# Designing an antibody Fv against a STAS domain-containing protein

The target is a STAS domain-containing protein from Piscirickettsiaceae.

Target sequence, whose residues carry no prefix: MNNFHAIHSGDTLTITLPRSFNMASYEAFNTAYQAGKGTTEYYVLDFAQTHHLDSAALGLLLLLREHLDGQGQRIKLINLSESVERTLHTAQFQTLFDIPELSTQV

Starting Fv, numbered sequentially along its heavy (H:) and light (L:) chains: VH: QVQLRESGPGLVKPSQTLSLTCTVSGDSSNFNNYNWNWIRQRPGRGLEWIGYILPSGSTRYNPSLRSRIAISLETAKNQLSLRLSSVSAADTAIYYCAREVLVELSGGLGFLLDFWGQGTLVTVSS VL: DIQMTQSPSSLSASVGDRVTITCRASHNIDNSLNWYQQKPGKAPKLLIYAASNLASGVPSRFSGSGSRTDFTLTISSLQPEDFAAYYCQQDLNAPFTFGQGTRLEIK

This is the structural model for those sequences.
């Protein structure tokens, strides 16, 4: 069972990601963020439960970014495990998304 | 082909700072495509991870050593360094640097230490 | 810290034997387990990553299995060059801890 939870609060949609975020997550993830179309300005992806992601998961993140016309500053990734943080940093995702734990202060 | 080579003094006195350099040469033409690790092997003990550094300069250290470690990059020279302060006989070890690469795995993305230096022995003695 | 316990600590075997070495993690590490080989006076060399994947250039007589907390390295037909020390390592959470090692010797 995918433990996707989506909570709307104002103009922000918060999506809690599952323990393994991979290609099997595609439909649930797509459904979760598509539900925010028209009303959501900011997307928060909560990795608190997430231990593993694969290259397909990186692609799913990029699809969300594409859904927002490349406006990655509207997507915030939070509560990264050390493993996930290192993966995203190595892939240079801090240049594509708002990742507070990897951001140098502007 | 990639080569890593550790260098530094073989003998360090107690309470001083151990300083090592790892020089990367060969086909590893983009130092910034990889993460870099230090590992040591103390006499009669197994391998012990010391820490890593990312191309951005971001570091992560073994908590048991964290207050005494500094890892840094000298990208223009394809070098990384390790400083370990306030050494004692317990820090006598062979020190290795290693390259870390991100790979796709059946269970997800992971990191491998695919190339290691030959190691350098550091003895802490009066 | 996640502790890694290898068994046995040493092992004597003959060329051609099938050898197994086990590694147990104190916590569920899923498949975040690597195996290294270290010959005397040499640096460790990666053999197996993510519990079961052969590293580049590693002979097919080496295999890894297991998940969660219990892992096994197998050498199906021991060769003279396989006499070495073997280490498991978890890479899920820092500090990335190693097992204490298994010394494989010629009988």
């Amino acid at each position: 069972m995918n433990n996707f939870h989506a909570i709307h609060s104002g103009d922000t949609l918060t999506i809690t990601l599952p323990r393994s975020f991979n290609m099997a997550s595609y439909e649930a993830f797509n459904t979760a963020y598509q539900a925010g179309k028209g009303t959501t300005e900011y997307y928060v992806l909560d990795f608190a439960q997430t231990h593993h992601l694969d290259s397909a998961a990186l692609g799913l993140l990029l699809l969300l970014r594409e859904h927002l016309d490349g406006q990655g500053q509207r997507i915030k990734l939070i509560n990264l495990s050390e493993s996930v943080e290192r993966t995203l940093h190595t892939a240079q995702f801090q240049t594509l998304f708002d990742i507070p734990e990897l951001s140098t202060q502007v | 082909q990639v080569q890593l080579r550790e260098s530094g003094p073989g003998l360090v006195k107690p309470s001083q700072t151990l300083s090592l350099t790892c020089t990367v040469s060969g086909d590893s033409s983009n130092f910034n495509n990889y993460n870099w690790n230090w590992i040591r092997q103390r006499p009669g003990r197994g391998l012990e991870w010391i820490g890593y550094i990312l191309p951005s300069g971001s570091t992560r250290y073994n908590p048991s050593l964290r207050s005494r470690i500094a890892i840094s990059l000298e990208t223009a020279k394809n070098q990384l360094s390790l400083r370990l302060s306030s050494v004692s006989a317990a820090d006598t070890a062979i020190y290795y640097c290693a390259r870390e690469v991100l790979v796709e795995l059946s269970g997800g993305l992971g990191f491998l230490l695919d190339f290691w230096g030959q190691g350098t022995l550091v003895t802490v003695s009066s | 810290d996640i502790q890694m316990t290898q068994s046995p600590s040493s092992l004597s075997a003959s060329v051609g034997d099938r050898v197994t070495i086990t590694c147990r993690a104190s916590h569920n590490i899923d498949n975040s387990l690597n195996w290294y080989q270290q010959k005397p006076g040499k640096a460790p060399k990666l053999l197996i990553y993510a519990a079961s994947n052969l590293a580049s250039g590693v002979p097919s007589r080496f295999s890894g299995s297991g998940s969660r907390t219990d892992f096994t390295l197998t050498i199906s037909s021991l060769q003279p060059e396989d006499f070495a020390a073997y280490y498991c390592q978890q890479d899920l959470n820092a500090p990335f801890t190693f097992g204490q090692g298994t010394r494989l010797e010629i009988k």

All structures and all effects of sequence changes described here are computed predictions, not measurements.

## Round 1: H:Pro55Gln and L:Asn93Asp

Together, H:Pro55Gln in CDR-H2 and L:Asn93Asp in CDR-L3 improve predicted binding, and the variant replaces the starting design as the incumbent. The proline has no stable contact, whereas the glutamine amide donates a hydrogen bond to the backbone of Thr90. Nearby, H:Leu54 settles against Arg86. L:Asn93 only grazes Glu82, and its replacement puts two negative charges close together. The new hydrogen bond is therefore the more plausible benefit, although neither change is tested alone.

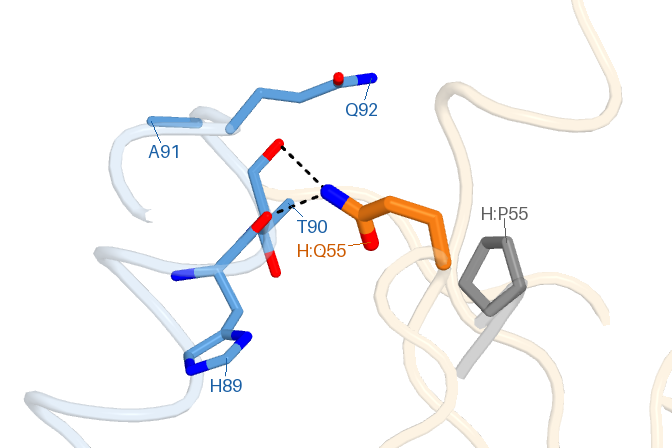
H:Pro55Gln, with the old side chain in gray, the new one in orange, and target residues His89, Thr90, Ala91 and Gln92 in blue. Throughout, dashed lines are the polar contacts of just the one model drawn; the text counts only contacts that most of the models share.

## Round 2: L:Leu92Ala

L:Leu92Ala in CDR-L3 leaves predicted binding essentially unchanged, so the incumbent stays. The leucine has no lasting contact with the target, and the alanine merely brushes Ser83. The larger side chain seems to contribute little here.

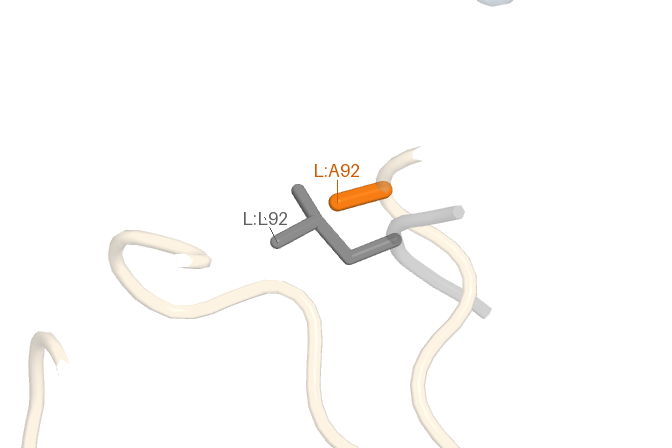
L:Leu92Ala, with no target residue near enough to be drawn.

## Round 3: L:Asp91Glu

With L:Asp91Glu in CDR-L3, the design ranks about level with the incumbent and is not kept. Both acids make only marginal contact with Arg86. An extra methylene extends the reach of the carboxylate but produces no firmer interaction.

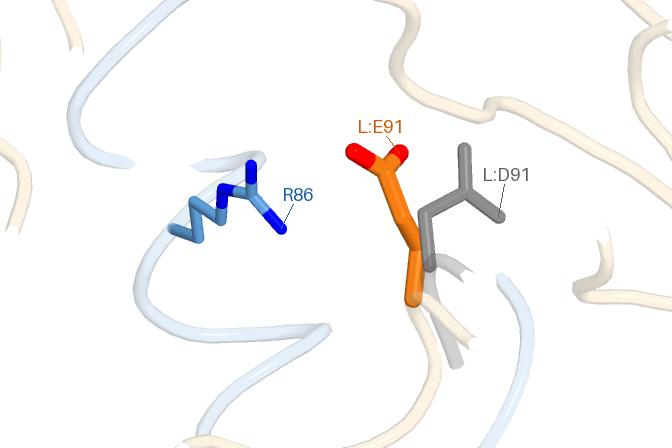
L:Asp91Glu beside target residue Arg86.

## Round 4: L:Phe96Ile

The calculation favors L:Phe96Ile in CDR-L3, and the change is carried forward. The phenyl ring lies against Arg86, which the smaller isoleucine hardly reaches. Elsewhere, H:Tyr52 comes to rest against Glu82 and H:Leu109 against Leu53, while the backbone of L:Leu92 forms a hydrogen bond with Ser83. H:Arg60 loses its salt bridge to Glu82. Removing bulk may let the surrounding loops fit more closely, outweighing the contacts given up.

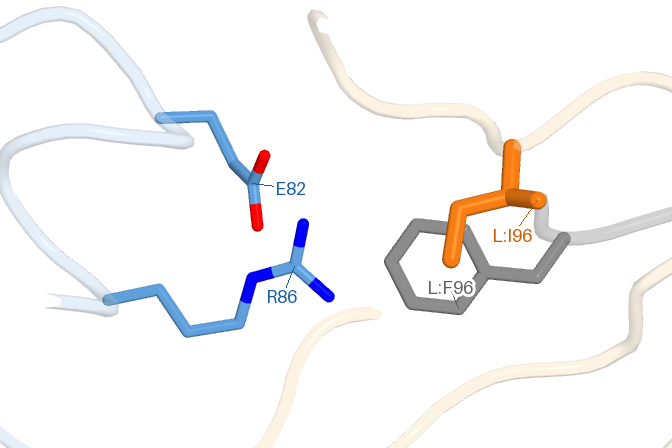
L:Phe96Ile with target residues Glu82 and Arg86.

## Round 5: H:Gly110Tyr and L:Leu92Ala

Combining H:Gly110Tyr in CDR-H3 with L:Leu92Ala gives a better predicted binder, which becomes the incumbent. Where glycine makes no persistent contact, the tyrosine lies against His52, whose imidazole is a natural partner for an aromatic ring. H:Leu109 gains a backbone hydrogen bond to His52 but loses its packing with Leu53. H:Glu104 sheds both a close approach to the like-charged Asp54 and a hydrogen bond to the Ser55 backbone.

In the light chain, the backbone hydrogen bond from position 92 to Ser83 fades to a slight contact. The neutral result of round 2 points toward the tyrosine as the source of the gain, but that test used an earlier incumbent, so this remains an inference.

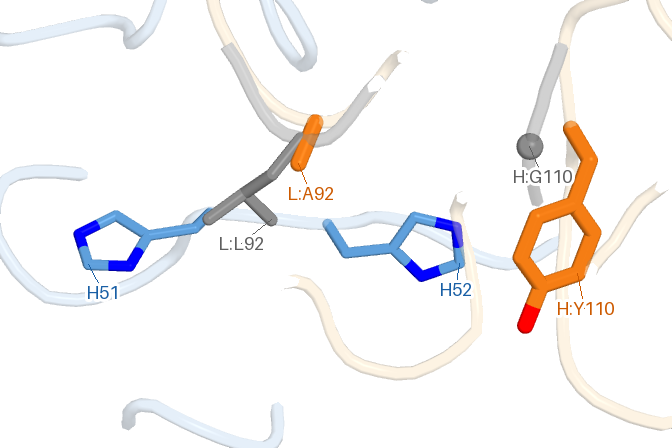
L:Leu92Ala and H:Gly110Tyr, shown with target residues His51 and His52.

## Round 6: L:Asp91Glu

Tried on the current incumbent, L:Asp91Glu again makes no appreciable difference to predicted binding and is set aside. By now the aspartate holds Arg86 through both a salt bridge and a backbone hydrogen bond, and glutamate keeps only the latter. H:Leu109 loses its backbone bonds to His52 and Leu53, and H:Tyr110 leaves His52. In exchange, the backbone of H:Gly107 bonds to Ser55 and H:Gln55 rests against Thr90. These gains and losses may roughly cancel.

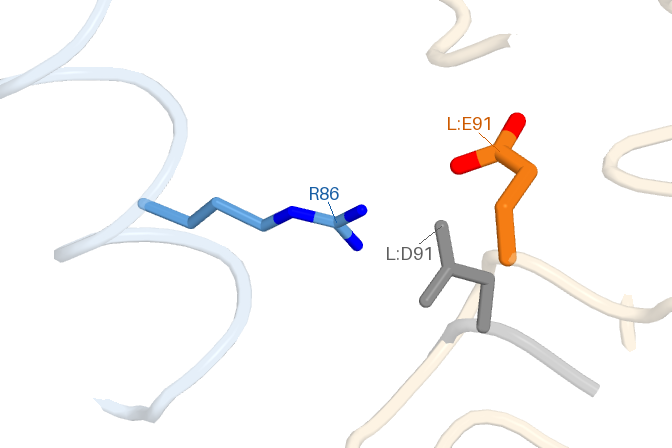
L:Asp91Glu and the target's Arg86.

## Round 7: H:Leu109Met and L:Asn28His

The pair H:Leu109Met in CDR-H3 and L:Asn28His in CDR-L1 is neither favored nor disfavored, and the incumbent stands. The leucine contacts Asp54 and Leu58 while its backbone bonds to His52 and Leu53. The more flexible methionine retains only the contact with Asp54. At light-chain position 28, either residue just skims Arg19.

H:Gln55 gains packing against Thr90 as H:Phe111 loses it, and H:Glu104 recovers its bond to the Ser55 backbone along with its proximity to Asp54. The contacts do not clearly explain why the losses cost so little.

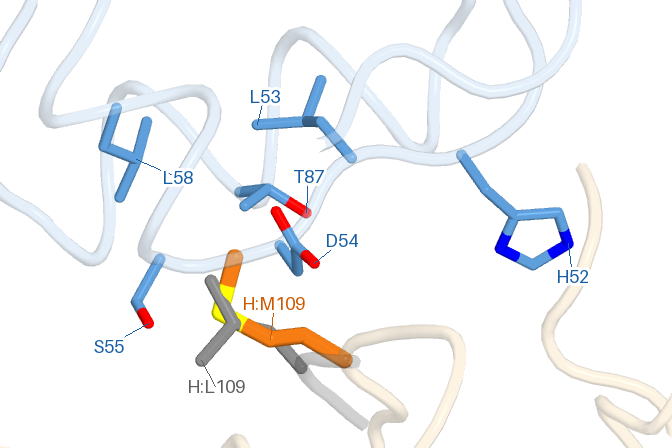
H:Leu109Met among target residues His52, Leu53, Asp54, Ser55, Leu58 and Thr87.

## Round 8: H:Asn30Ser

By the model, the CDR-H1 variant H:Asn30Ser is about as likely to bind as the incumbent, and it is not adopted. Neither residue engages the target consistently, so exchanging one small polar side chain for another apparently matters little.

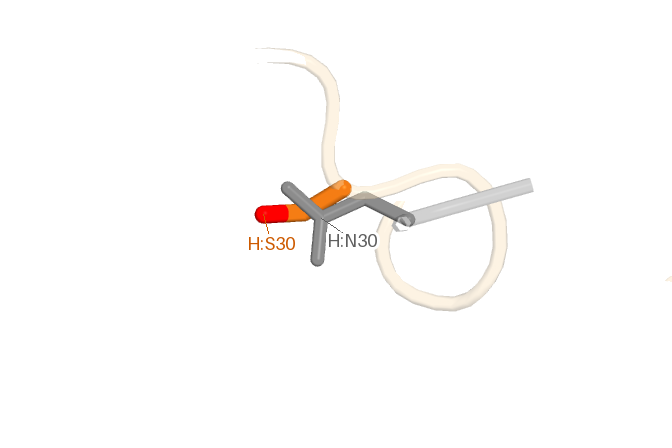
H:Asn30Ser, with no target residue within drawing range.

## Round 9: H:Asn35Asp and H:Arg60Tyr

Predicted binding is greatly reduced when H:Asn35Asp in CDR-H1 accompanies H:Arg60Tyr in CDR-H2, and both are discarded. In the incumbent, H:Asn35 forms a hydrogen bond with Thr90, while H:Arg60 lies along Glu82 and makes a salt bridge with Glu85. The variant cannot be placed reliably on the target, so its contacts are unknown. Removing a positive charge beside two glutamates could be costly, as could replacing a neutral amide with a charge inside the interface. The two effects cannot be separated here.

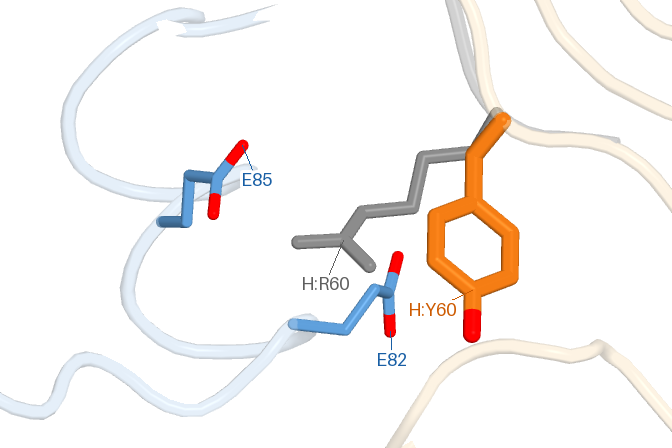
H:Arg60Tyr with target residues Glu82 and Glu85, the variant being superimposed on the earlier design's pose.

## Round 10: H:Arg60Asn and L:Ala94Arg

A variant carrying H:Arg60Asn and the CDR-L3 change L:Ala94Arg ranks lower, leaving the incumbent in place. The asparagine forms a hydrogen bond with Glu82 but cannot replace the salt bridge to Glu85. L:Ala94 fits against Glu82 and bonds to it through the backbone, whereas the arginine lies against Arg86, bringing two positive charges together.

H:Tyr52 also loses its hold on Glu82, and H:Leu109 its bond to His52. New hydrogen bonds from H:Ser58 to Glu85 and from H:Gly107 to Ser55 apparently do not compensate. Poorer charge matching at either changed position could account for the result.

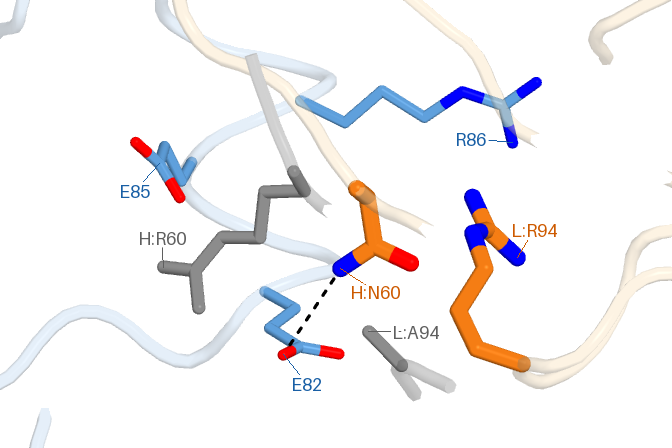
H:Arg60Asn and L:Ala94Arg near target residues Glu82, Glu85 and Arg86.

## Round 11: H:Glu104Asp

H:Glu104Asp in CDR-H3 ranks higher and yields a new incumbent. Glutamate both presses against Ser55 and forms a hydrogen bond with it. Aspartate keeps the bond without the packing, and H:Leu109 regains its contact with Leu53. The shorter acid may satisfy the serine while allowing the loop to sit more comfortably.

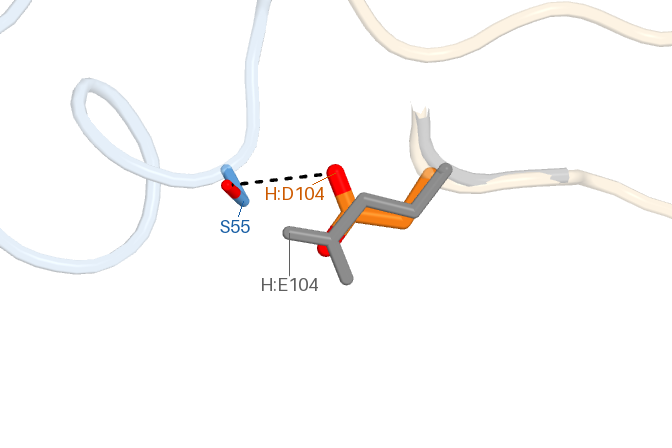
H:Glu104Asp next to target residue Ser55.

## Round 12: H:Gln55Thr and H:Phe111Met

The calculation strongly disfavors H:Gln55Thr combined with the CDR-H3 change H:Phe111Met, and neither is retained. In the incumbent, the glutamine reaches the Thr90 backbone and the phenylalanine covers Arg86, Thr87 and Thr90 on a target helix. The model finds no dependable bound arrangement for the variant. Threonine may be too short for the hydrogen bond, and methionine lacks the broad, rigid face of the ring, so either or both could be responsible.

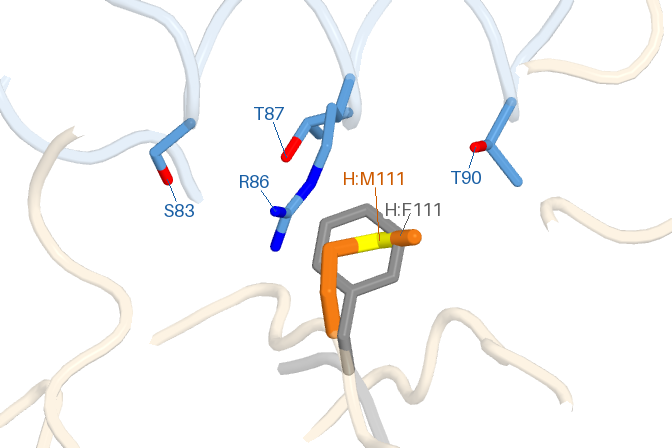
H:Phe111Met with target residues Ser83, Arg86, Thr87 and Thr90.

## Round 13: H:Gly108Gln and L:Ser32Asp

Introducing H:Gly108Gln in CDR-H3 and L:Ser32Asp in CDR-L1 produces a poorer predicted binder, so the incumbent remains. The glycine lightly contacts His52, Leu53 and Asp54, while glutamine brushes only Asp54. The serine's faint contact with His52 disappears with aspartate.

H:Leu109 loses its backbone bonds to His52 and Leu53, and H:Tyr52 its packing with Glu82, although H:Gly107 now bonds to Ser55 and H:Gln55 meets Gln92. A side chain at heavy-chain position 108 may distort the loop. However, a similar exchange of backbone bonds is tolerated in round 6, so it does not fully explain the decline.

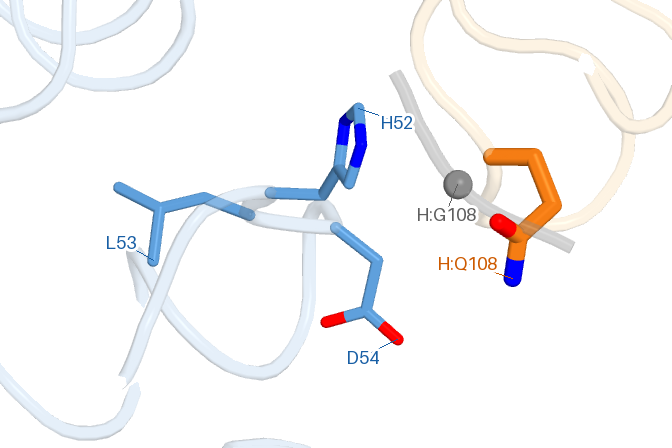
H:Gly108Gln alongside target residues His52, Leu53 and Asp54.

## Round 14: H:Asn35Leu and L:Asp91Asn

With H:Asn35Leu and L:Asp91Asn, the design is far less likely to bind, by the model, and is dropped. Leucine cannot make the asparagine's hydrogen bond to Thr90 and leans on Arg86 instead. L:Asn91 keeps the backbone bond to Arg86 but substitutes a neutral hydrogen bond for the salt bridge. Packing is also lost between H:Leu54 and Arg86, H:Leu109 and Leu53, and H:Phe111 and Thr90. One or both of the original polar interactions probably help to position the surrounding hydrophobic residues.

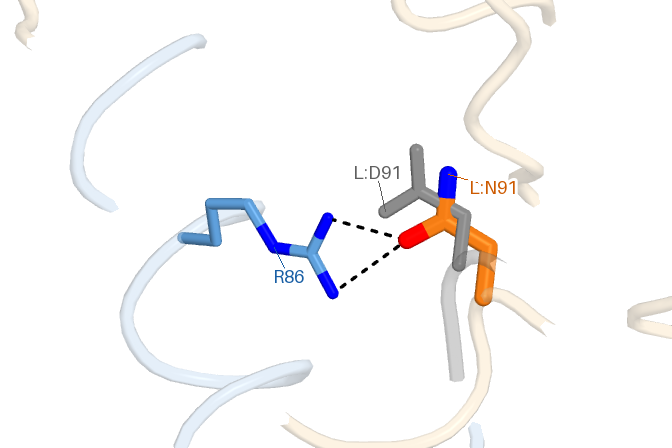
L:Asp91Asn shown with target residue Arg86.

## Round 15: H:Asp104Tyr

H:Asp104Tyr ranks far below the incumbent and is rejected. The aspartate's hydrogen bond to Ser55 gives way to a glancing contact, and H:Arg66 newly meets Val106 at the end of the target chain. Together with round 11, this suggests that the position suits a compact hydrogen-bonding partner, with aspartate ahead of glutamate and a bulky ring poorly accommodated. Whether the charge itself matters is unresolved.

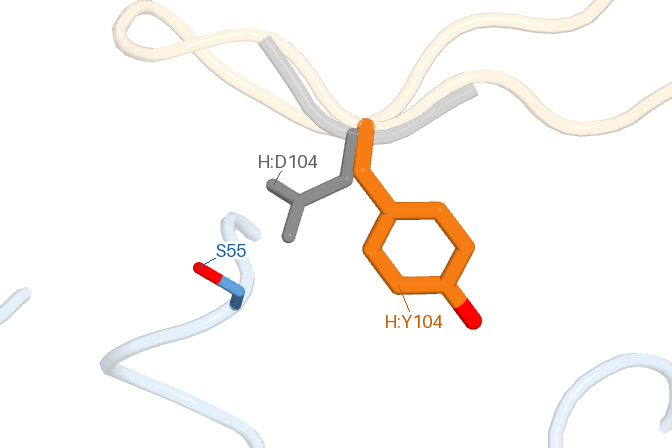
H:Asp104Tyr beside target residue Ser55.

## The resulting design

The best design overall is the incumbent from round 11, a far better predicted binder than the starting Fv. It carries H:Pro55Gln, H:Glu104Asp, H:Gly110Tyr, L:Leu92Ala, L:Asn93Asp and L:Phe96Ile, and its interface is modelled with confidence.

Final sequence: VH: QVQLRESGPGLVKPSQTLSLTCTVSGDSSNFNNYNWNWIRQRPGRGLEWIGYILQSGSTRYNPSLRSRIAISLETAKNQLSLRLSSVSAADTAIYYCAREVLVDLSGGLYFLLDFWGQGTLVTVSS VL: DIQMTQSPSSLSASVGDRVTITCRASHNIDNSLNWYQQKPGKAPKLLIYAASNLASGVPSRFSGSGSRTDFTLTISSLQPEDFAAYYCQQDADAPITFGQGTRLEIK

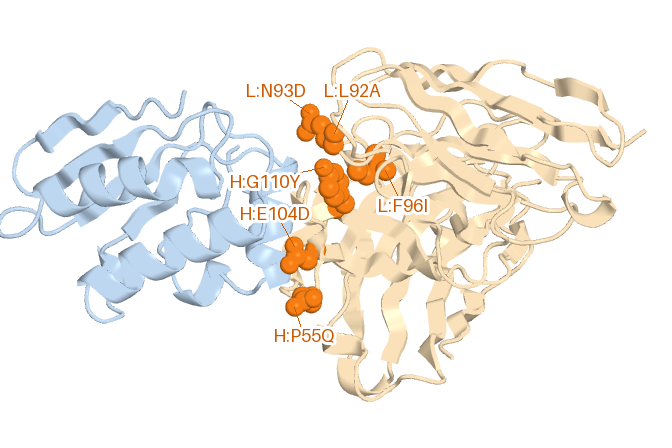
The final complex, with the target in pale blue, the binder in pale orange, and side chains that differ from the start as orange spheres.

## What the predictions favor against this target

Along the helix from Glu82 to Thr90, the predictions favor complementary charges supported by hydrophobic packing. The acids H:Glu100 and L:Asp91 pair with Arg86, and the basic H:Arg60 pairs with Glu85. Aromatic H:Tyr52 and H:Phe111 and aliphatic H:Leu54 and H:Leu102 cover the helix. The neutral amides of H:Asn35 and H:Gln55 bond to Thr90, and H:Ser56 bonds to His89. In the light chain, a small L:Ala94 fits against Glu82, and isoleucine is preferred to phenylalanine at position 96.

From His52 to Leu58, the favored CDR-H3 presents the short acid H:Asp104 to Ser55 and the aromatic H:Tyr110 to His52. It retains H:Gly108, and the hydrophobic H:Leu109 pairs its backbone with Leu53, although methionine appears tolerated there.

The clearest change to avoid is tyrosine at heavy-chain position 104, which is strongly disfavored on its own. The other cautions rest on paired changes and are less certain individually. The predictions argue against removing the charges of H:Arg60 or L:Asp91, placing a positive charge beside Arg86, replacing the amides that bond to Thr90, giving up the ring of H:Phe111, or adding bulk at H:Gly108.